The target is the proteic killer suppression protein from Pseudomonadota.

Target sequence: MSFDANIATQYYILMTIKTFRCADPETLFKLGRVARFVNIERPALRKLKQLDLARCIEDIRVPPANRPEILKGDRAGQHSIRINDQWRVCFRWTGTDAEDVEIVDYH

Starting antibody Fv, with VH and VL each numbered sequentially: VH: QVQLQESGPGLVKPSQTLSLTCSFSGFSASNSTLAVGWIRQPSGKGLEWLAHIRLTDGKRYNPSLKSRLTISKDTSKNQVSLKITSVTAADTAVYFCARIQVIMQIIDSWGQGTLVTVSS VL: DIQMTQSTSSLSASVGDRVTITCRASQSIDDSLNWYQQKPGKAVKLLIYWGSELWSGVPSRFSGSGSGTDYTLTISSLQQEDFATYFCQQGYSNPYTFGQGTKLEIK

Predicted starting complex, target first:
């Protein structure tokens, strides 16, 4: 392992998002755009990047506009943060990582 | 009130190691959304981000200077330190300590800065 | 590295003027653009974050606009205390680079 690669592994924060539930939010996160989310592209990408920087579940309270929720019913076991009044990022929290990340239309 | 205060040597000779300390107060060292970092400004020039350290863990360095920089923290003393090895006249600058909101990727508080001159 | 360019290094204006300062990124930065104010002998202050969001305690005469690569800071009615140097900064990717600054001087 090179000196630079070893240092980067030790000092940089590991990516928090481990998996996406479907391709579109993953494409948005990795490439910066995807047709399905064109109308919310910039705020949605911002929320995905903020989630990827979280180290514990409490970090999603920043910024406060995230309005984090613990979901119920069919989505029990999931958390969400707000993109806008219509859209949210939903995910499972494993204690250290975010999994099954998706962008959900709440009407 | 959030406060950050830099302490440094004032004058350093070429080839030596520059050591800086930032003492901070008014926020918790256990807050995982915060980092403390360093920005410098050579006389009459722009600002250059150097490094930051997330108070719970995690360091990030400017890649162009990474081989010469070491950032560390002592959370029991509310201090963050930066070392810059093998200094030259190009390292003469005002050095600022700053608080970074890591999730928001902004610098929300700055210290007053401390001048470091590299001269024979 | 993402280069941030403030094409005007110095600008003269009078109290009451509307002032516009521009900043251009060498690639899209997804609204991760912050504006800072620097006065000699004073701590640097955050004014605007995410391109257009006003930081707490900052007077409403300051505003930010723009997207993608082109961003603008506007002071709607210049006050005596606004004579300072203004820097843009991208928070998108390491290294988090600054523009070279625009010095706003009294006419």
């Amino acid at each position: 392992m090179s000196f630079d690669a070893n240092i980067a592994t030790q000092y940089y924060i590991l990516m928090t998002i481990k998996t996406f539930r479907c391709a579109d939010p993953e494409t948005l996160f990795k490439l910066g755009r995807v047709a399905r989310f064109v109308n919310i592209e910039r705020p949605a990408l911002r929320k995905l990047k903020q989630l990827d920087l979280a180290r514990c579940i409490e970090d999603i309270r920043v910024p406060p506009a995230n309005r984090p929720e613990i979901l119920k019913g069919d989505r029990a076991g999931q958390h969400s943060i707000r993109i806008n009044d219509q859209w949210r990022v939903c995910f499972r929290w494993t204690g250290t990582d975010a999994e099954d990340v998706e962008i959900v239309d709440y009407h | 009130q959030v406060q950050l205060q830099e302490s440094g040597p004032g004058l350093v000779k070429p080839s030596q190691t520059l050591s800086l300390t930032c003492s901070f107060s008014g926020f918790s060292a256990s807050n995982s959304t915060l980092a403390v970092g360093w920005i410098r400004q050579p006389s009459g020039k722009g600002l250059e981000w150097l490094a930051h350290i997330r108070l719970t863990d995690g360091k990030r360095y400017n890649p162009s200077l990474k081989s010469r920089l070491t950032i560390s923290k002592d959370t029991s003393k509310n201090q963050v330190s930066l070392k810059i090895t093998s200094v030259t006249a190009a390292d003469t600058a005002v050095y600022f300590c700053a608080r970074i909101q890591v999730i928001m990727q902004i610098i929300d508080s700055w210290g007053q800065g401390t001048l470091v001159t590299v001269s024979s | 590295d993402i280069q941030m360019t403030q094409s005007t290094s110095s600008l003269s204006a009078s109290v009451g003027d509307r002032v516009t300062i521009t900043c251009r990124a060498s690639q899209s930065i997804d609204d991760s653009l912050n504006w800072y104010q620097q006065k000699p002998g004073k701590a640097v202050k955050l004014l605007i974050y995410w391109g257009s969001e006003l930081w707490s305690g900052v007077p409403s005469r300051f505003s930010g606009s723009g997207s993608g690569t082109d961003y603008t800071l506007t002071i709607s009615s210049l006050q005596q205390e606004d004579f300072a140097t203004y820097f843009c900064q991208q928070g998108y990717s390491n290294p988090y680079t600054f523009g070279q600054g625009t010095k706003l001087e009294i006419k």

All structures and binding outcomes here are in silico predictions from a model's assessment of the interface, not measurements.

The first mutant, VH Arg54Lys, is predicted to bind far worse than the starting design, which serves as the reference. In CDR-H2, Arg54 forms a salt bridge with target Asp59, donates a hydrogen bond to the backbone of target Leu53 and lies against target Arg55 despite their shared charge. With lysine, the model finds no reliable placement for the antibody. Positive charge alone seems insufficient, perhaps because lysine lacks the reach and the broad hydrogen-bonding edge of a guanidinium group.

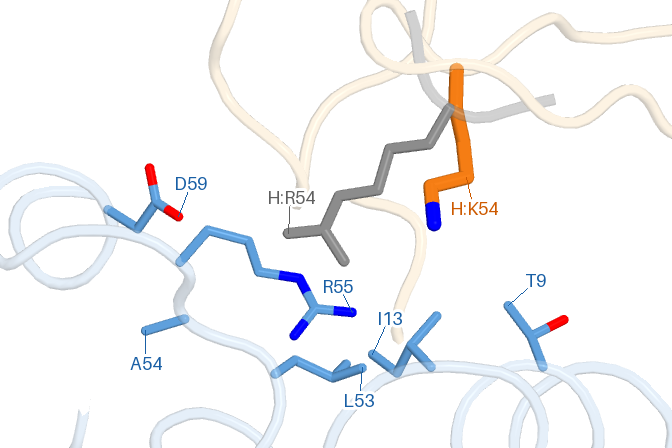
VH Arg54Lys, with the old side chain in gray, the new one in orange and target residues, including Leu53, Arg55 and Asp59, in blue. These views use one predicted model apiece and draw its polar contacts as dashes; some don't hold up in repeat predictions, and the text doesn't count them.

Combining VH Arg60Met with VH Gln105Leu is expected to reduce affinity. In the reference, Arg60 in CDR-H2 has no consistent partner on the target, while Gln105 in CDR-H3 rests against target Leu53. Leucine might seem a natural match for that hydrophobic neighbor, but the mutant's binding geometry is uncertain, and the loss cannot be assigned to either substitution.

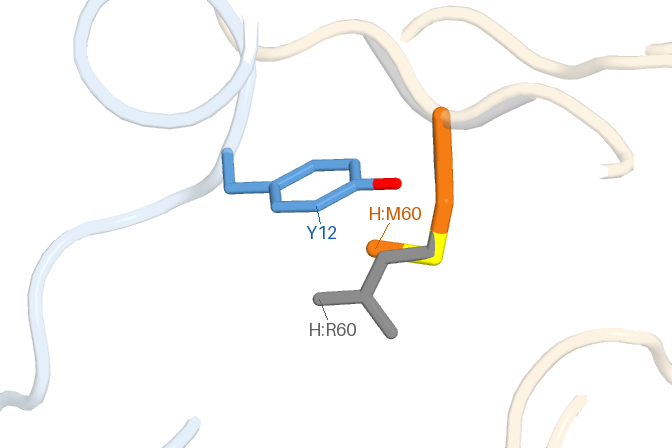
VH Arg60Met superimposed on the reference pose, with target Tyr12.

VH Arg54Tyr comes out far behind in the prediction. Tyrosine can donate a hydrogen bond, but its neutral ring cannot reproduce the salt bridge to target Asp59. No dependable complex emerges, which suggests that relieving the repulsion from target Arg55 does not make up for losing the arginine's interactions.

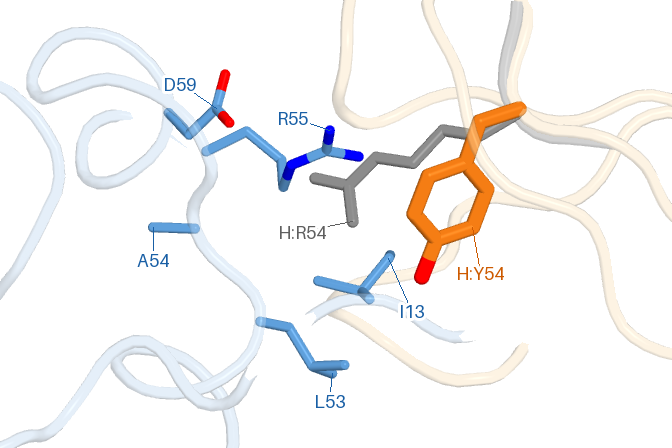
VH Arg54Tyr overlaid on the reference pose, with target Leu53, Arg55 and Asp59.

With VH Gln105Phe, the antibody is predicted to bind much more weakly. A flexible, polar side chain beside target Leu53 gives way to a rigid aromatic one, and the modelled complex is too uncertain to show new contacts. The ring may fit poorly in the space that glutamine occupies.

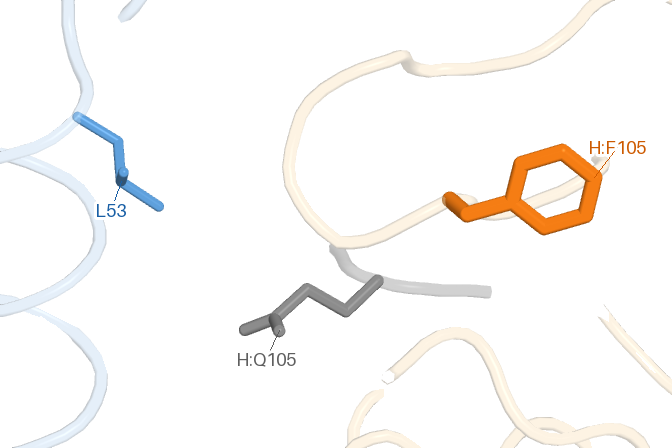
VH Gln105Phe, shown with target Leu53.

The pair VH Arg54Tyr and VL Ser52Ala is predicted to bind far worse than the reference. Ser52 in CDR-L2 makes no lasting contact with the target, whereas the VH substitution again removes the charge that pairs with target Asp59. As with the tyrosine alone, the antibody has no convincing placement, so the alanine offers no evident rescue.

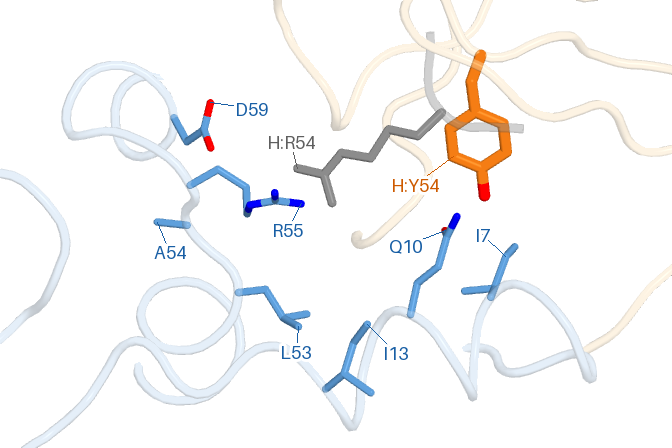
VH Arg54Tyr in the double mutant, with target residues including Leu53, Arg55 and Asp59.

VH Arg54His is expected to reduce affinity sharply. Histidine is shorter than arginine and mostly uncharged at neutral pH, so it is unlikely to engage both target Asp59 and the backbone of target Leu53. Its own contacts cannot be established. Taken with lysine and tyrosine, it points to a need for arginine's particular combination of length, charge and shape.

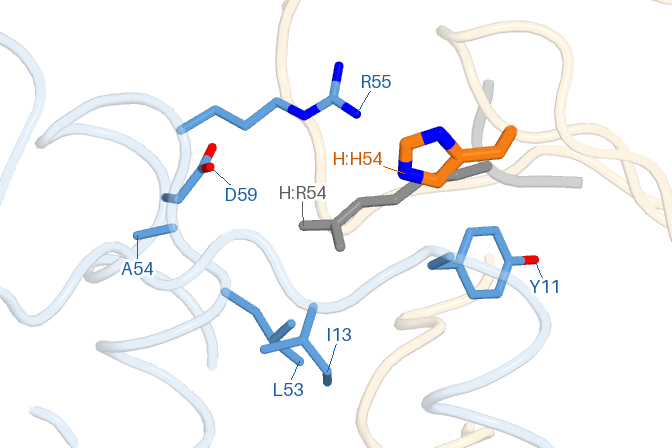
VH Arg54His, with target residues including Leu53, Ala54, Arg55 and Asp59.

The VH Gln105Arg mutant falls far behind in the prediction. Where glutamine sits against target Leu53, arginine brings extra length and a full charge, and the model settles on no clear binding mode. Crowding or the cost of burying charge beside a hydrophobic residue could be responsible.

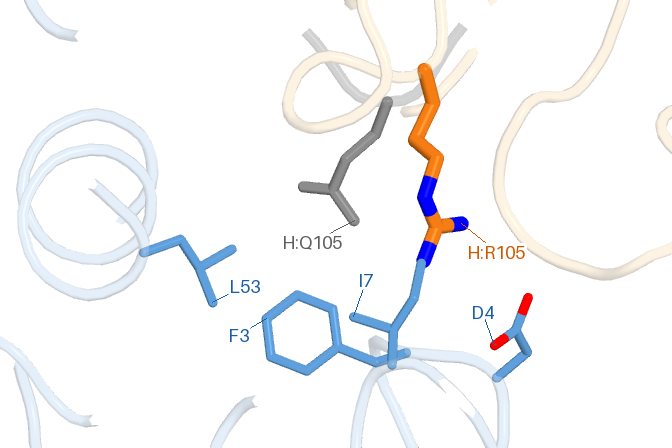
VH Gln105Arg, with target Phe3, Asp4, Ile7 and Leu53.

VH Thr33Ile, in CDR-H1, is predicted to bind much more weakly. Threonine fits against target Asp59 and Val62, and neighboring VH Ser32 hydrogen-bonds to the same aspartate. Isoleucine keeps the branching but replaces the hydroxyl with a larger nonpolar group. This plausibly disturbs the polar surroundings of the target carboxylate, although there is no trustworthy mutant structure to confirm it.

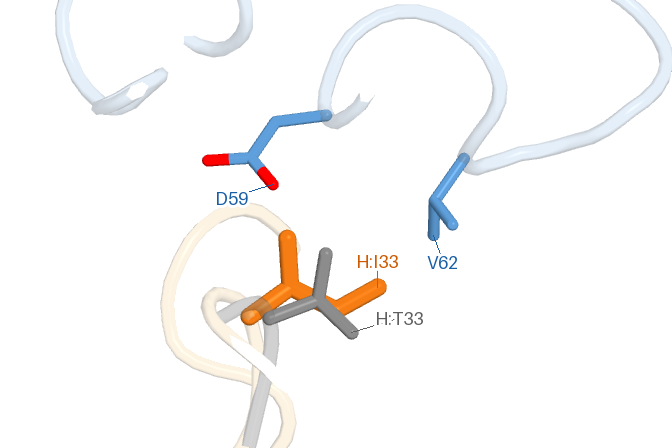
VH Thr33Ile placed on the reference pose, with target Asp59 and Val62.

VL Ser32Trp, in CDR-L1, is predicted to bind more tightly and becomes the reference. Serine has no persistent contact with the target, whereas tryptophan lies against target Arg46 and Lys49. These helical residues have long aliphatic stems and cationic tips, both good partners for an indole ring, which probably explains the gain. Target Lys49 also changes partners, losing its salt bridge to VL Asp30 and gaining a hydrogen bond to the backbone of VL Tyr92.

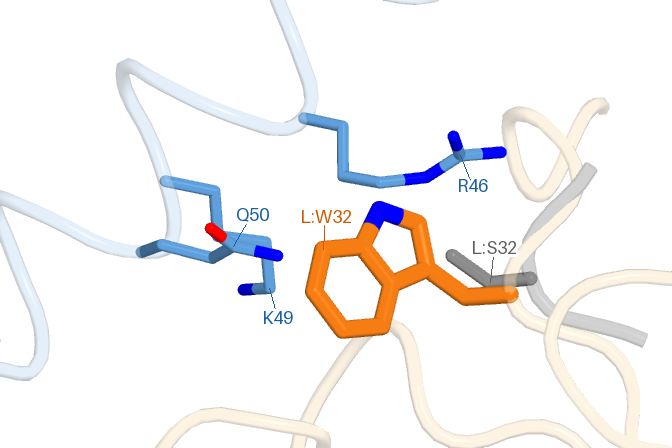
VL Ser32Trp, with target Arg46, Lys49 and Gln50.

Adding VL Asp31Asn and VL Gly91Tyr puts the mutant far behind the new reference in the prediction. Asp31 in CDR-L1 forms a salt bridge with target Arg42, and Gly91 in CDR-L3 only grazes target Lys49. Asparagine removes the charge, while tyrosine puts a large ring where there is no side chain. Either could be costly, and the poorly defined complex does not separate them.

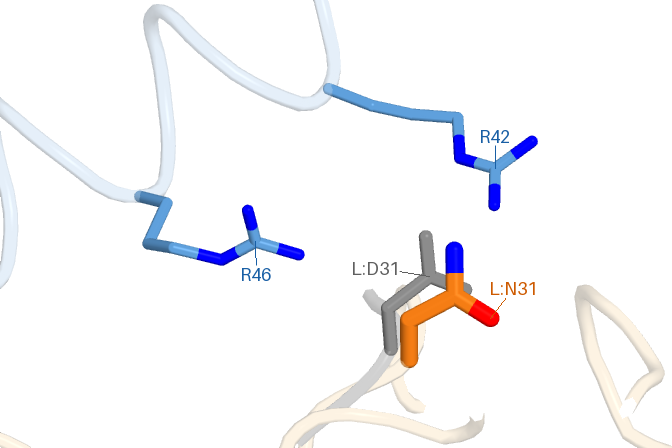
VL Asp31Asn superimposed on the reference pose, with target Arg42 and Arg46.

VL Asp30Glu is expected to enhance affinity and is carried forward. The side chain keeps its charge and grows by a methylene group, but both versions merely brush target Leu45, so the local contacts do not explain the gain. Elsewhere, VH Arg60 no longer sits close to target Arg55. That may ease repulsion, though its link to this substitution is unclear.

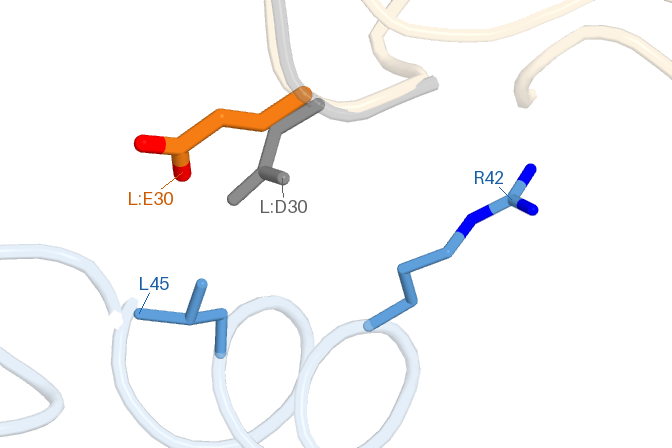
VL Asp30Glu, with target Arg42 and Leu45.

Against this reference, VL Trp32Glu is predicted to bind worse. Glutamate might look complementary to target Arg46 and Lys49, yet it hardly reaches either. The hydrogen bond between the VL Tyr92 backbone and target Lys49 disappears, as does the packing of VH Ile103 against target Asp59 and of VH Gln105 against target Leu53. This basic patch appears to favor a broad surface over an opposite charge.

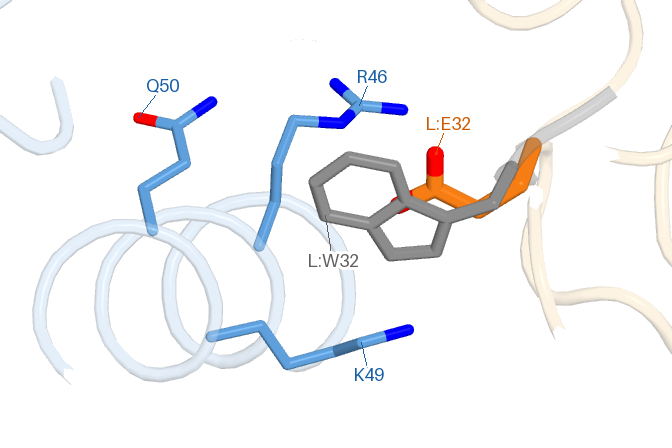
VL Trp32Glu, with target Arg46, Lys49 and Gln50.

For VH Gln105Tyr, the expected reduction in affinity is large. The reference glutamine contacts target Leu53, while the mutant cannot be positioned with confidence. Tyrosine fares poorly just as phenylalanine does, despite its hydroxyl. Together with the arginine result, this suggests little room for side chains larger than glutamine.

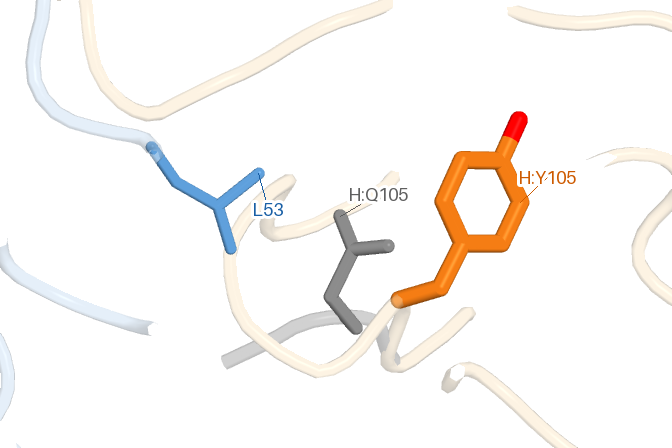
VH Gln105Tyr overlaid on the reference pose, with target Leu53.

A mutant carrying VL Asp31Tyr and VL Trp50Val is predicted to bind far more weakly. Tyrosine cannot keep the salt bridge to target Arg42, and valine offers much less surface than the CDR-L2 tryptophan, which rests on target Arg46 and Pro63. No reliable arrangement results. Both mutants that replace VL Asp31 do badly, but each has another substitution, so the aspartate's importance remains an inference.

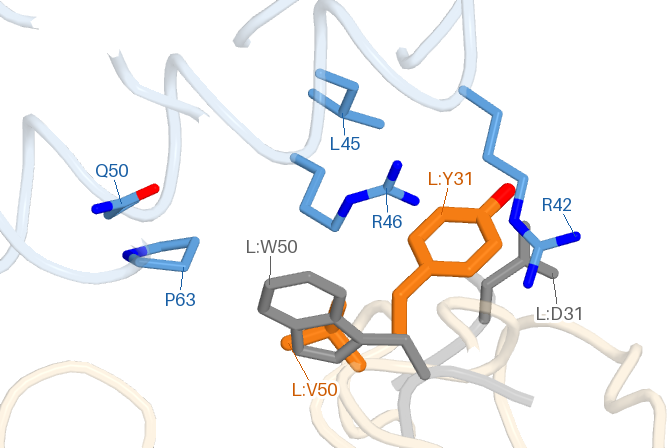
VL Trp50Val and VL Asp31Tyr, with target residues including Arg42, Arg46, Gln50 and Pro63.

VH Thr33Ser together with VL Glu30Arg comes out ahead in the prediction, and both enter the reference. VL Arg30 packs against target Leu45, which glutamate only skims, and hydrogen-bonds to the backbone of target Phe29. VH Ser33 keeps a hydroxyl but has only marginal contact with target Asp59 and Val62. VL Trp32 now also meets target Gln50, and VL Tyr92 leans on target Lys49, although VH Arg60 is again near the like charge of target Arg55. The progression from aspartate through glutamate to arginine suggests that reach matters more than charge at VL position 30, but neither substitution in this pair is tested alone.

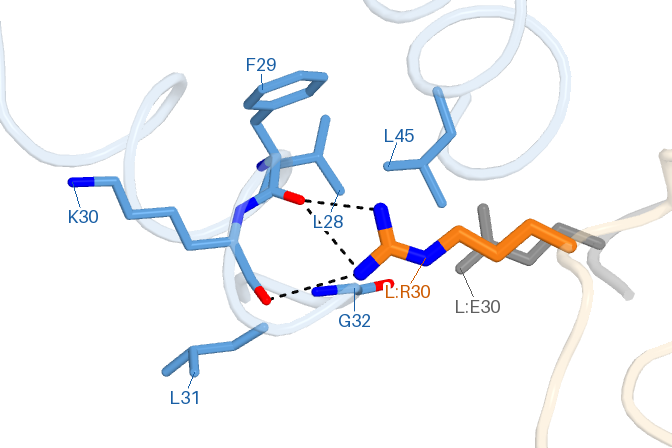
VL Glu30Arg, with target Leu45 and the target segment from Leu28 to Gly32.

With VL Trp32Phe and VL Tyr92Phe, the antibody is predicted to bind far worse. VL Phe32 still lies against target Arg46 and Lys49 but no longer against target Gln50. VL Phe92 keeps the backbone hydrogen bond to target Lys49 while losing its packing there, and added contact between VL Asp31 and target Arg42 does not compensate. Aromatic character alone seems inadequate, though the smaller ring and the missing hydroxyl cannot be judged separately.

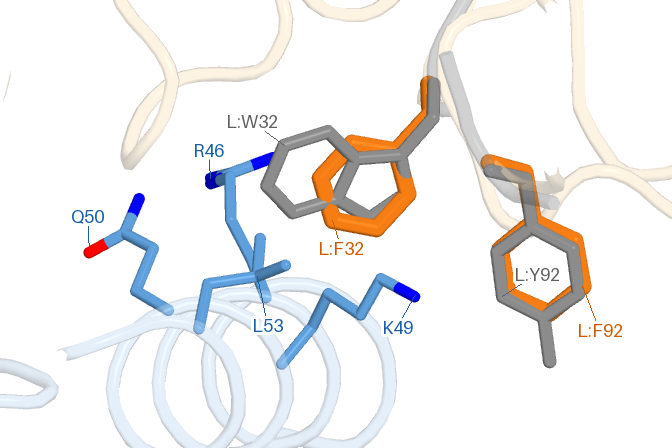
VL Trp32Phe and VL Tyr92Phe, with target Arg46, Lys49, Gln50 and Leu53.

The best design in the series differs from the start by VH Thr33Ser, VL Asp30Arg and VL Ser32Trp. It is predicted to bind far better than the starting Fv, and its interface is modelled with confidence.

Its sequence is: VH: QVQLQESGPGLVKPSQTLSLTCSFSGFSASNSSLAVGWIRQPSGKGLEWLAHIRLTDGKRYNPSLKSRLTISKDTSKNQVSLKITSVTAADTAVYFCARIQVIMQIIDSWGQGTLVTVSS VL: DIQMTQSTSSLSASVGDRVTITCRASQSIRDWLNWYQQKPGKAVKLLIYWGSELWSGVPSRFSGSGSGTDYTLTISSLQQEDFATYFCQQGYSNPYTFGQGTKLEIK

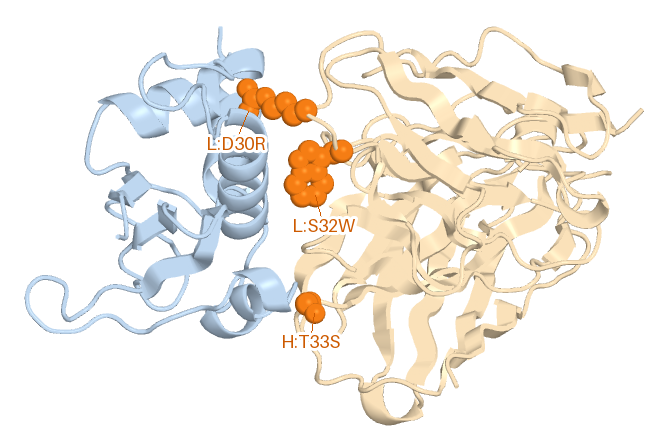
The whole final complex, with the target in pale blue, the antibody in pale orange and the side chains that differ from the start as orange spheres.

On the VH side, the predictions favor a precise polar fit around target Asp59. Arginine at VH position 54 is the best-supported requirement, supplying the salt bridge and a hydrogen bond to the target Leu53 backbone, while VH Ser32 also hydrogen-bonds to the aspartate. VH position 33 suits a small hydroxyl-bearing residue. Nearby, VH Ile103 and Met104 provide hydrophobic cover for target Val62, with the isoleucine extending over target Gln50, Leu53, Ala54 and Asp59, though neither position is varied here. Glutamine remains the preferred residue at VH position 105, beside target Leu53.

On the VL side, the predictions favor broad packing along the target's basic helix. Tryptophan at VL position 32 covers target Arg46, Lys49 and Gln50, supported by VL Trp50 and Tyr92. A long side chain at VL position 30 appears useful, with arginine reaching target Leu45 and the target Phe29 backbone. Target Arg42 is held by the negative charge of VL Asp31 and by the backbone of framework residue VL Gly66.

The substitutions to avoid, by these predictions, are lysine, histidine or tyrosine at VH position 54, isoleucine at VH position 33, larger side chains at VH position 105, and a small or acidic residue at VL position 32. VL Asp31, Trp50, Gly91 and Tyr92 are also best retained, although the evidence for them comes only from paired substitutions.